# Tuning a nanobody against a Microvirga antitoxin protein

The target is an Antitoxin Xre/MbcA/ParS-like toxin-binding domain-containing protein from Microvirga, possibly a single domain of it: MQQTFRDDIASELTFPRHRPSRSFTHPHQVLGHALLSRGEKRALLAEWASDTCSVEGRPGWRQIPGSGAVVVIDDILDALRALDTSHS

The starting binder is a 119-residue nanobody: QVKLQESGGGLVQPGGSLRLSCASSVPVSSFNYMGWYRQAPGKQRELVAGILINGNTWYADSVKGRFTISRDDAKNTVFLQMNSLTTEDTAVYYCNAELIRGDRSYNYWGQGTQVTVSS

Predicted structure:
Amino acid sequence: MQQTFRDDIASELTFPRHRPSRSFTHPHQVLGHALLSRGEKRALLAEWASDTCSVEGRPGWRQIPGSGAVVVIDDILDALRALDTSHS
Amino acid sequence: QVKLQESGGGLVQPGGSLRLSCASSVPVSSFNYMGWYRQAPGKQRELVAGILINGNTWYADSVKGRFTISRDDAKNTVFLQMNSLTTEDTAVYYCNAELIRGDRSYNYWGQGTQVTVSS
């Protein structure tokens, strides 16, 4: 991975209040992100699913912080379910 | 060891079609997420299509309506059907798969296959 990308991740790991989600427009991009851990992916998607990201007057929709992209909550929940499916 | 191998790339004229394959040494139905990525010279690798373990798919806007990702459990392969190709689709295409076992997440990459769209 590129050094710039690693620097962004190191900053988030040290001080997790900062979030590099401005480049994401869909939950699939979170799942496909090579440098995010399972826990980091889950935390990000859980934030998007929360009422903090709700769209006024559209209860089944969420607005992704940073990019402003609007997605249906079912796409976020499907991604979370994929992360929570474990093989033994 | 999980191994992914892409094939099906090549040279094609604008407007043409190609079908990429990503063969897996383990069942593709077991992957939590699989995606096709591409990287053109001088650009960052980008996700163009993905498929969740439950079969739901997603496409980047630049390829939506032209590309189709599919999973064939019997062939142990994920496909990317690419139609109406343009020179902007020229890139190395990679498949990636994420497998979650217990508490651990594993990501596997293929070596890539070149797609060149040129007259």

The target site combines helical residues, including His28, Leu31, Gly32, Arg38, Lys41, Ala82 and Leu83, with loop residues such as His26 and the tail from Thr85 to Ser88. Numbering is sequential along each chain, without an antibody scheme.

All structures and binding effects here come from computation, not experiment. Every mutation is made in the nanobody, and each design is compared with the template, the best design so far.

## 1. Gly50Asn, Ile51Leu and Ile53Leu

In CDR2, Gly50 and Ile51 graze target His28, while Ile53 rests on target Ala82. Predicted binding is weaker. Asn50 hydrogen-bonds to His28, Leu51 makes no steady contact, and Leu53 moves to target His87. Binder Tyr33 loses its hold on His28, so the new asparagine may simply displace a useful interaction.

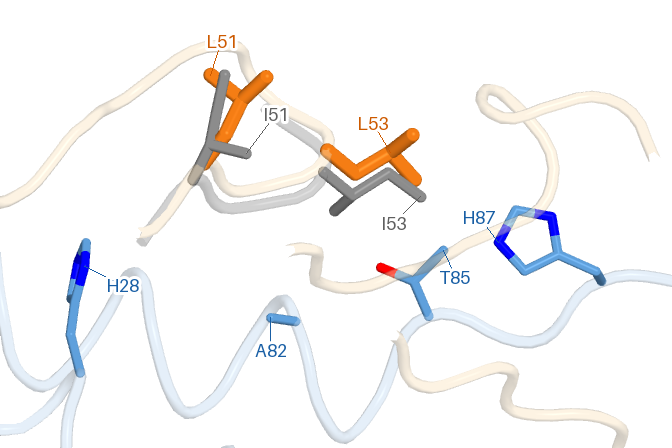
Ile53Leu and Ile51Leu near target His28, Ala82 and His87, with old side chains gray, new ones orange and target residues blue. These views use one predicted model apiece and draw its polar contacts as dashes; only those that persist from model to model count as bonds in the text.

## 2. Tyr33Val and Ile100Thr

Tyr33 in CDR1 covers target His28, Leu31 and Gly32 and hydrogen-bonds to His28. Ile100 in CDR3 lies against target Arg38, Leu83 and Ser86, its backbone bonded to that of His87. The pair is predicted to be severely damaging. No reliable complex emerges, plausibly because both smaller side chains give up nonpolar surface.

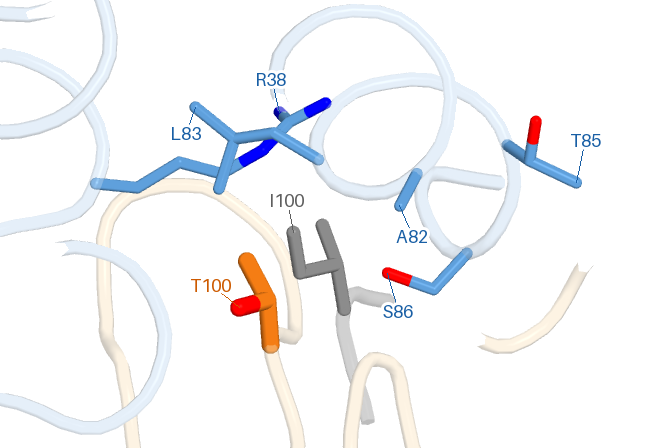
Ile100Thr beside target Arg38, Leu83 and Ser86.

## 3. Ser30Pro and Gly50Pro

The backbone of Ser30 hydrogen-bonds to target His87, and Gly50 skims target His28. These prolines are expected to reduce affinity sharply. The binding mode becomes uncertain. Proline lacks an amide hydrogen and restricts the backbone, so either mutation could distort its surroundings.

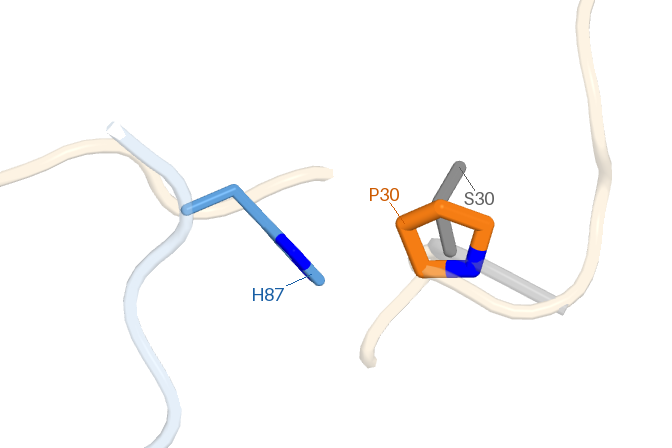
Ser30Pro near target His87, overlaid on the template's pose.

## 4. Tyr33Phe and Asn96Leu

Tyr33 offers both a ring and a hydrogen bond to target His28, whereas Asn96 has no steady target contact. This design is expected to enhance affinity and becomes the template. In a shifted pose, Phe33 keeps the ring contacts without the hydrogen bond, Leu96 reaches target Gly32, and binder Ser105 meets target Arg38. Glycine leaves the helix surface exposed, which may suit nonpolar neighbors, though neither mutation can be credited alone.

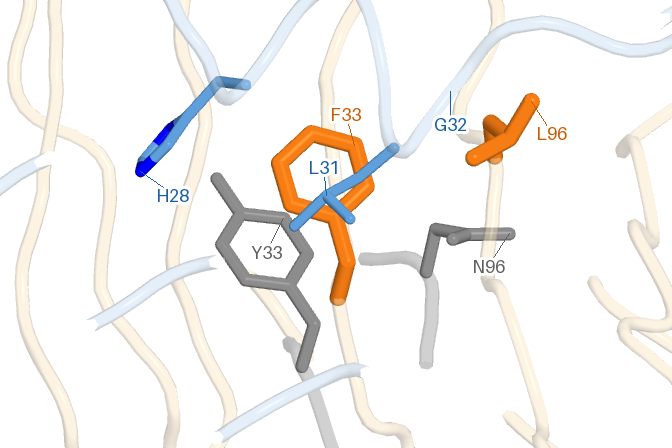
Tyr33Phe and Asn96Leu against target His28, Leu31 and Gly32.

## 5. Phe33Thr and Arg101Ser

Phe33 spans target His28, Leu31 and Gly32, and Arg101 leans on target His87. Predicted binding is much weaker. The model cannot place the nanobody with confidence, perhaps because threonine is too short to replace the ring, although shortening Arg101 may also matter.

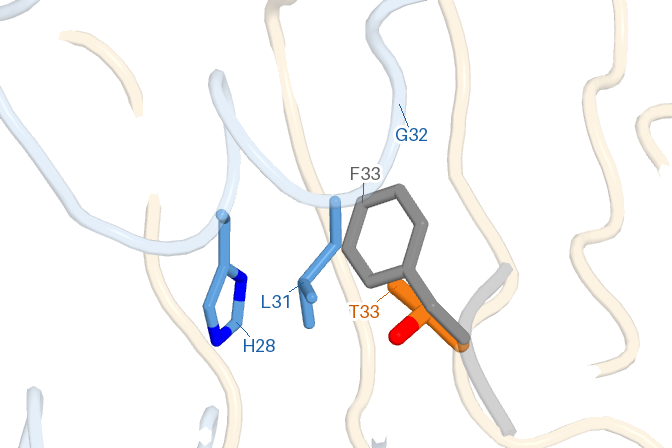
Phe33Thr near target His28, Leu31 and Gly32, superimposed on the template's pose.

## 6. Asn32Thr and Ser105Asp

Asn32 hydrogen-bonds to the target backbone at Ala82 and Thr85. Ser105 touches target Arg38 and hydrogen-bonds to Lys41. The combination is predicted to be deleterious. Asp105 forms a salt bridge with Lys41, but Thr32 merely touches Ala82, and binder Ser30 loses its bond to target His87. An added charge pair apparently cannot repay the lost CDR1 hydrogen bonds.

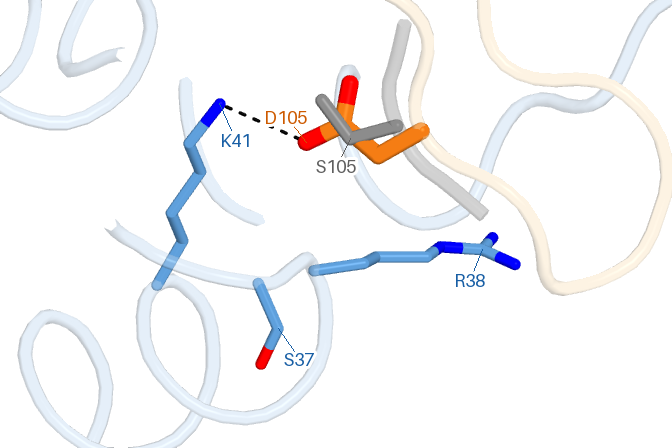
Ser105Asp beside target Ser37, Arg38 and Lys41.

## 7. Phe33Asn, Thr57Gln and Trp58Gln

Phe33 and Trp58 both contact target His28, with Trp58 also covering His26 and Gln29; Thr57 only brushes His28. These mutations are predicted to diminish binding greatly. No dependable pose remains, probably because small amides cannot reproduce the broad faces of the rings.

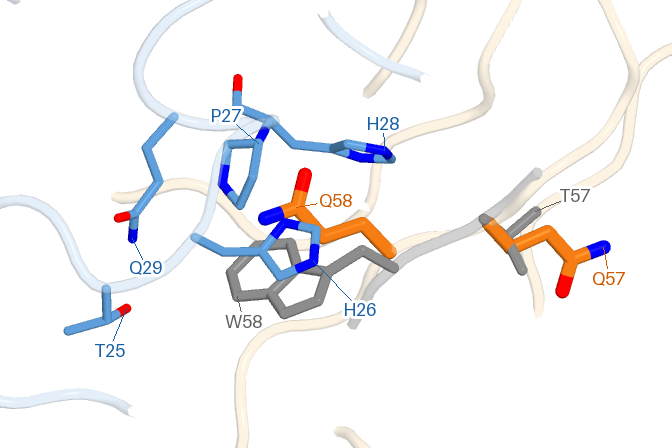
Trp58Gln and Thr57Gln near target His26, His28 and Gln29, overlaid on the template's pose.

## 8. Phe33Tyr and Ser105Pro

Phe33 sits over target His28, Leu31 and Gly32, while Ser105 engages target Arg38 and Lys41. A reduction in affinity is expected. Tyr33 keeps the packing and bonds to the His28 backbone, but Pro105 cannot hydrogen-bond to Lys41, and binder Ile100 leaves target Ser86. The cost could lie in the restored hydroxyl or a stiffened CDR3.

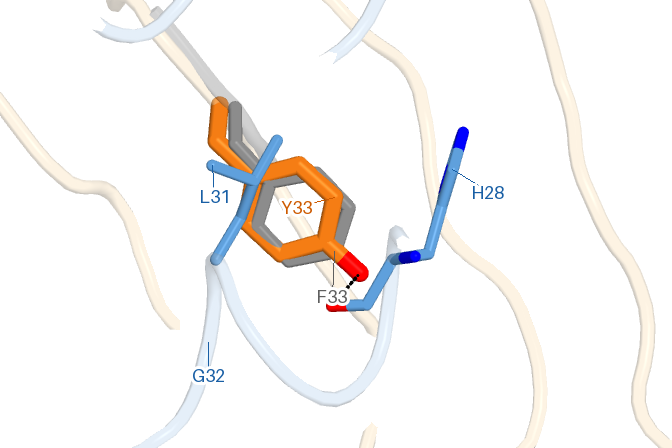
Phe33Tyr against target His28, Leu31 and Gly32.

## 9. Thr57Ser and Tyr108His

Thr57 makes only glancing contact with target His28, and Tyr108 has no steady partner on the target. The pair is predicted to be neutral, and the template stays. Ser57 and His108 remain just as peripheral, which likely explains the tolerance.

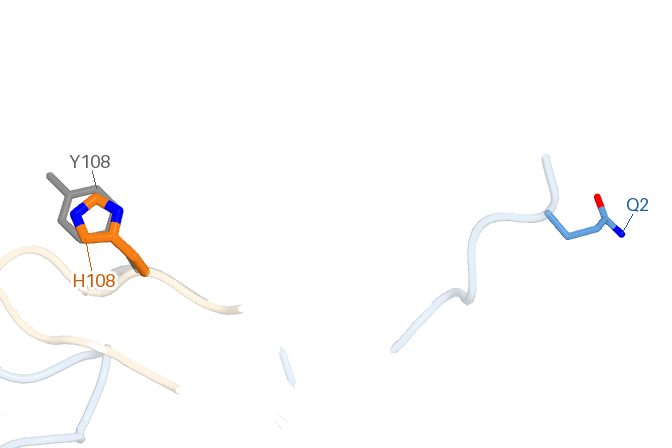
Tyr108His with target Gln2.

## 10. Leu96Val, Ile100Leu and Tyr108Glu

Leu96 touches target Gly32, Ile100 contacts target Arg38, Leu83, Ser86 and the His87 backbone, and Tyr108 lies clear of the interface. Predicted binding is far weaker. The pose moves, Val96 falls short of Gly32, and Leu100 retains only Arg38 and Leu83. Neighboring binder residues also lose contacts with Ser86 and His87, suggesting that CDR3 fits the target's tail less well.

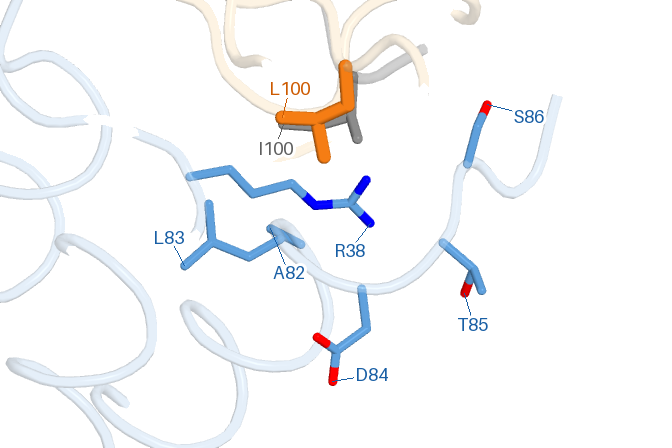
Ile100Leu among target Arg38, Leu83 and Ser86.

## 11. Trp58Gln, Leu96His and Tyr108Gln

Trp58 covers target His26, His28 and Gln29, Leu96 meets target Gly32, and Tyr108 makes no lasting contact. The set is predicted to be highly deleterious. No convincing complex forms even with Phe33 intact, pointing to the missing tryptophan, the more polar residue at 96, or both.

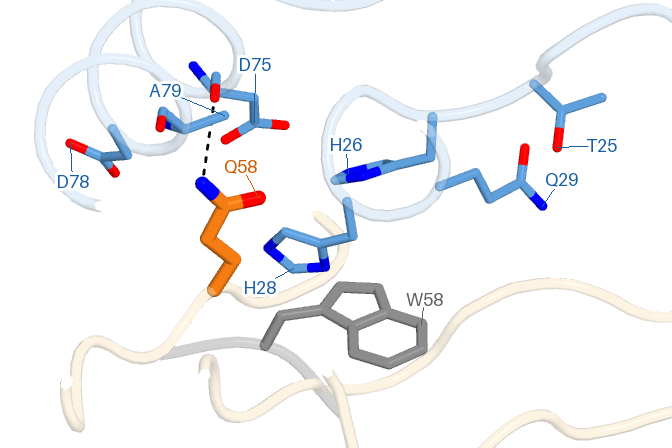
Trp58Gln near target His26, His28 and Gln29.

## 12. Phe33Leu, Ile53Phe and Trp58Thr

Phe33 and Trp58 pack around target His28, and Ile53 contacts target Ala82. Affinity is expected to fall steeply. The nanobody has no well-defined pose. Nonpolar character alone may be insufficient at position 33, but losing Trp58 and enlarging residue 53 confound that reading.

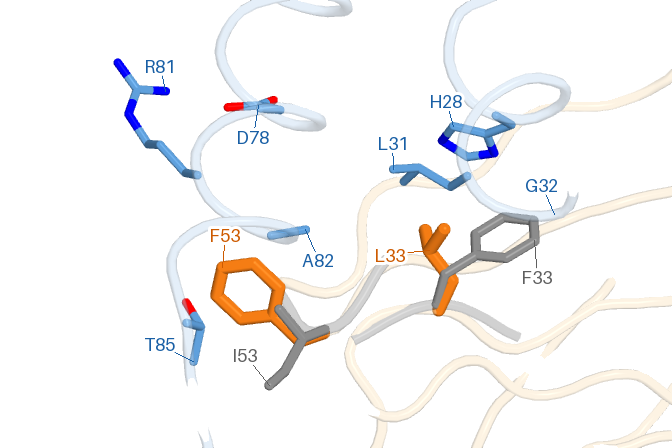
Phe33Leu and Ile53Phe near target His28, Leu31, Gly32 and Ala82, laid onto the template's pose.

## 13. Gly50Asn and Ile100Leu

Gly50 lies at the edge of target His28, while Ile100 sits against target Arg38, Leu83 and Ser86 and bonds to the His87 backbone. Together the mutations are predicted to be very damaging. Asn50 hydrogen-bonds to His28 and Leu100 keeps the packing, but the backbone bond disappears. The pose shifts, and binder Ser30 and Asn32 lose their target hydrogen bonds too, so a local gain seems to cost alignment elsewhere.

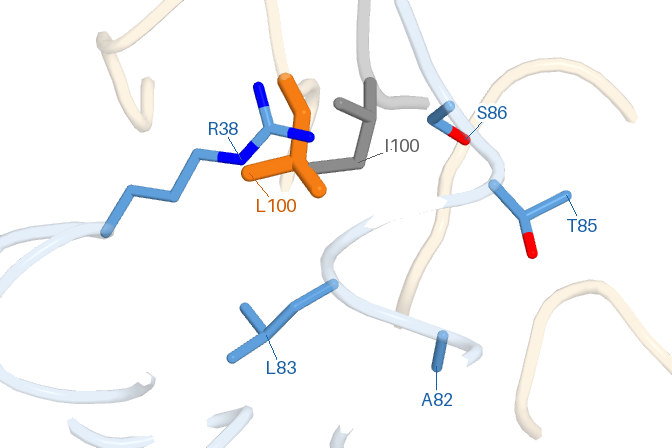
Ile100Leu near target Arg38, Leu83 and Ser86.

## 14. Glu98Leu and Ile100Met

Glu98 forms a salt bridge with target Lys41, and Ile100 holds target Arg38, Leu83, Ser86 and His87. This pair is predicted to boost binding, and both mutations enter the template. In an adjusted pose, Leu98 packs against target Leu31. Met100 gives up Ser86 but preserves the backbone bond to His87. Burying leucine against leucine may be worth more than the salt bridge, whose charges must compete with water.

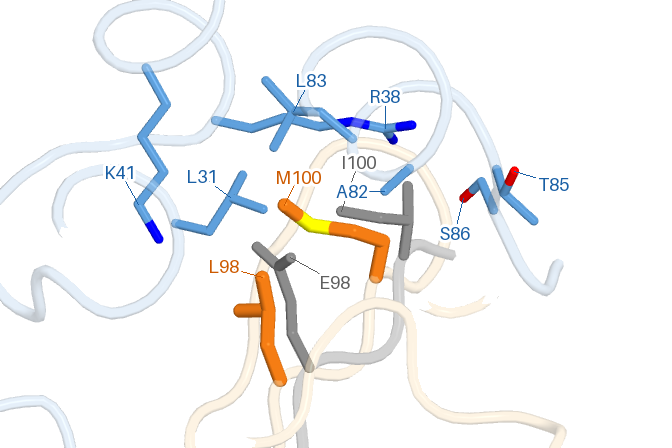
Ile100Met and Glu98Leu near target Leu31, Arg38, Lys41 and Leu83.

## 15. Thr57Tyr, Met100Ile and Gly102Asn

Thr57 grazes target His28, and Met100 contacts target Arg38, Leu83 and His87. The backbone of Gly102 bonds to target Arg38, Ser86 and His87. Predicted binding is stronger, making this the template. Tyr57 stays peripheral, Ile100 regains Ser86, and Asn102 trades the Arg38 bond for packing on target Ser88. Binder Asp103 now forms a salt bridge with Arg38 and hydrogen-bonds to Ser86. A better-seated CDR3 is the likely cause, though the individual contributions are unresolved.

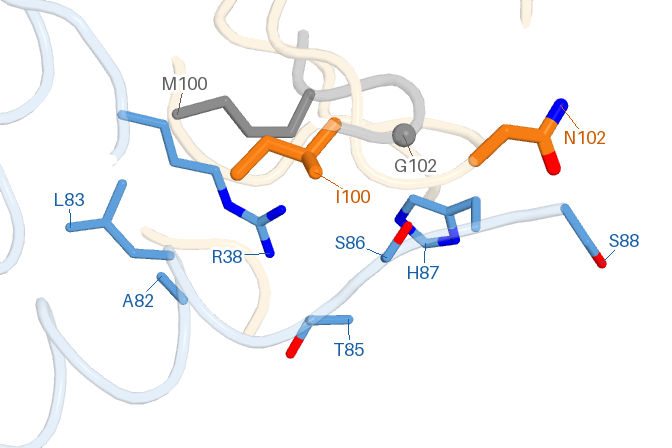
Met100Ile and Gly102Asn beside target Arg38, Leu83, Ser86, His87 and Ser88.

## 16. Phe33Tyr and Ile100Asn

Phe33 covers target His28, Leu31 and Gly32, and Ile100 nestles among target Arg38, Leu83 and Ser86. The changes are expected to reduce affinity substantially. The pose shifts, Tyr33 loses Gly32, and Asn100 bonds to the target backbone at Leu83 and Thr85 instead of His87. Binder Asn102 loses its backbone bonds and Asp103 its salt bridge, suggesting that a polar residue at 100 pulls the loop out of register.

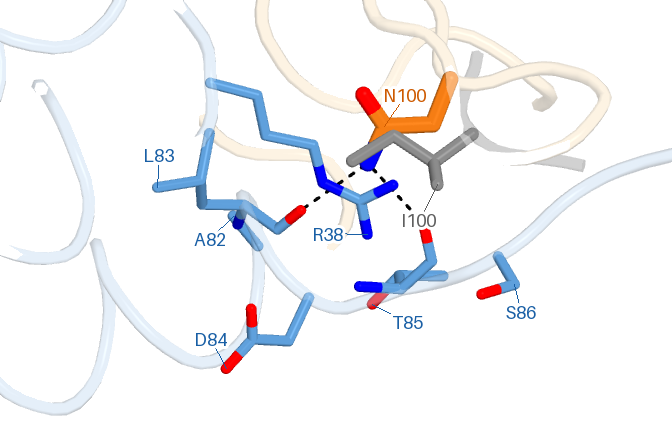
Ile100Asn near target Arg38, Leu83 and Thr85.

## 17. Ile100Trp and Arg101Met

Ile100 packs against target Arg38, Leu83 and Ser86, while Arg101 lies along target His87 and Ser88. The design is predicted to diminish binding markedly. Trp100 reaches target Leu31 and Ala82 but leaves Ser86, and Met101 keeps only His87. Binder Asp103 loses its bonds to Arg38 and Ser86, perhaps because the bulky indole displaces the loop tip.

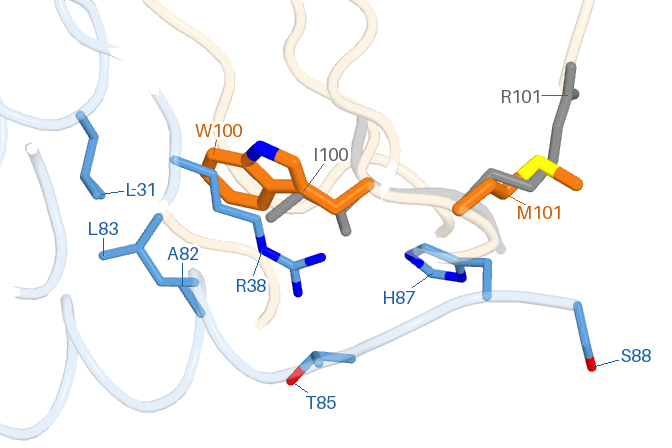
Ile100Trp and Arg101Met near target Leu31, Arg38, Ala82, Leu83 and His87.

## 18. Leu99Phe and Arg101Lys

Leu99 scarcely reaches target His87, whereas Arg101 contacts both His87 and Ser88. The pair is predicted to be tolerated without a clear gain, so the template is unchanged. Phe99 now rests on His87 and Lys101 keeps only Ser88, an exchange that may roughly balance.

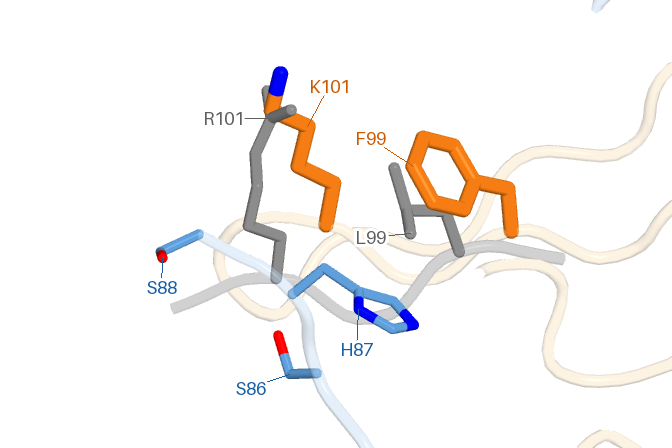
Arg101Lys and Leu99Phe beside target Ser86, His87 and Ser88.

## The resulting nanobody

Design 15 is the best overall, carrying Tyr33Phe, Thr57Tyr, Asn96Leu, Glu98Leu and Gly102Asn. Its interface is modelled with confidence, and its predicted binding is far stronger than that of the starting nanobody.

Its sequence is: QVKLQESGGGLVQPGGSLRLSCASSVPVSSFNFMGWYRQAPGKQRELVAGILINGNYWYADSVKGRFTISRDDAKNTVFLQMNSLTTEDTAVYYCLALLIRNDRSYNYWGQGTQVTVSS

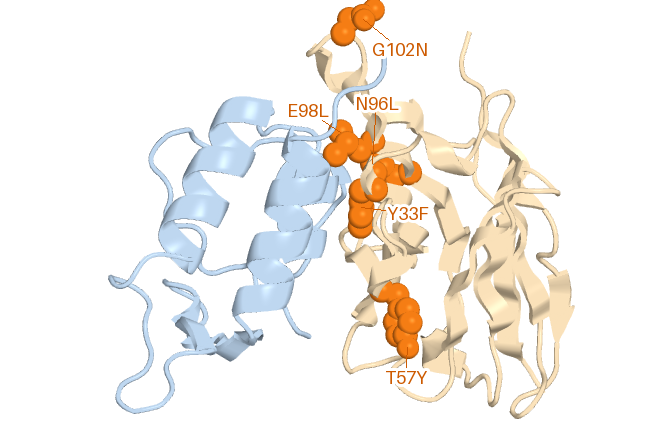
The final complex, with the target pale blue, the binder pale orange and side chains that differ from the start as orange spheres.

## What this target wants

Because every design combines mutations, these preferences are inferences. Over target His26 to Gly32, the predictions favor broad aromatic side chains, Phe33 and Trp58, with nonpolar Leu98 against target Leu31. Leu96 is also retained, although it is not among the final contacts.

Near target Arg38 and Leu83, they favor a medium-sized nonpolar residue at binder position 100 that preserves the backbone bond to target His87. Isoleucine and methionine both serve, whereas leucine, threonine, asparagine and tryptophan appear only in designs predicted to bind much more weakly. Polar groups belong around this core: binder Asn32 bonds to the target backbone, Ser30 and Asn102 hold the tail, and Asp103 pairs with target Arg38. Binder positions 57 and 108 look permissive, as do conservative changes at 99 and 101.

The predictions argue against removing the rings at binder positions 33 and 58, enlarging Gly50, introducing the prolines tried here, or gaining a new contact at the expense of the hydrogen bonds to the target's tail.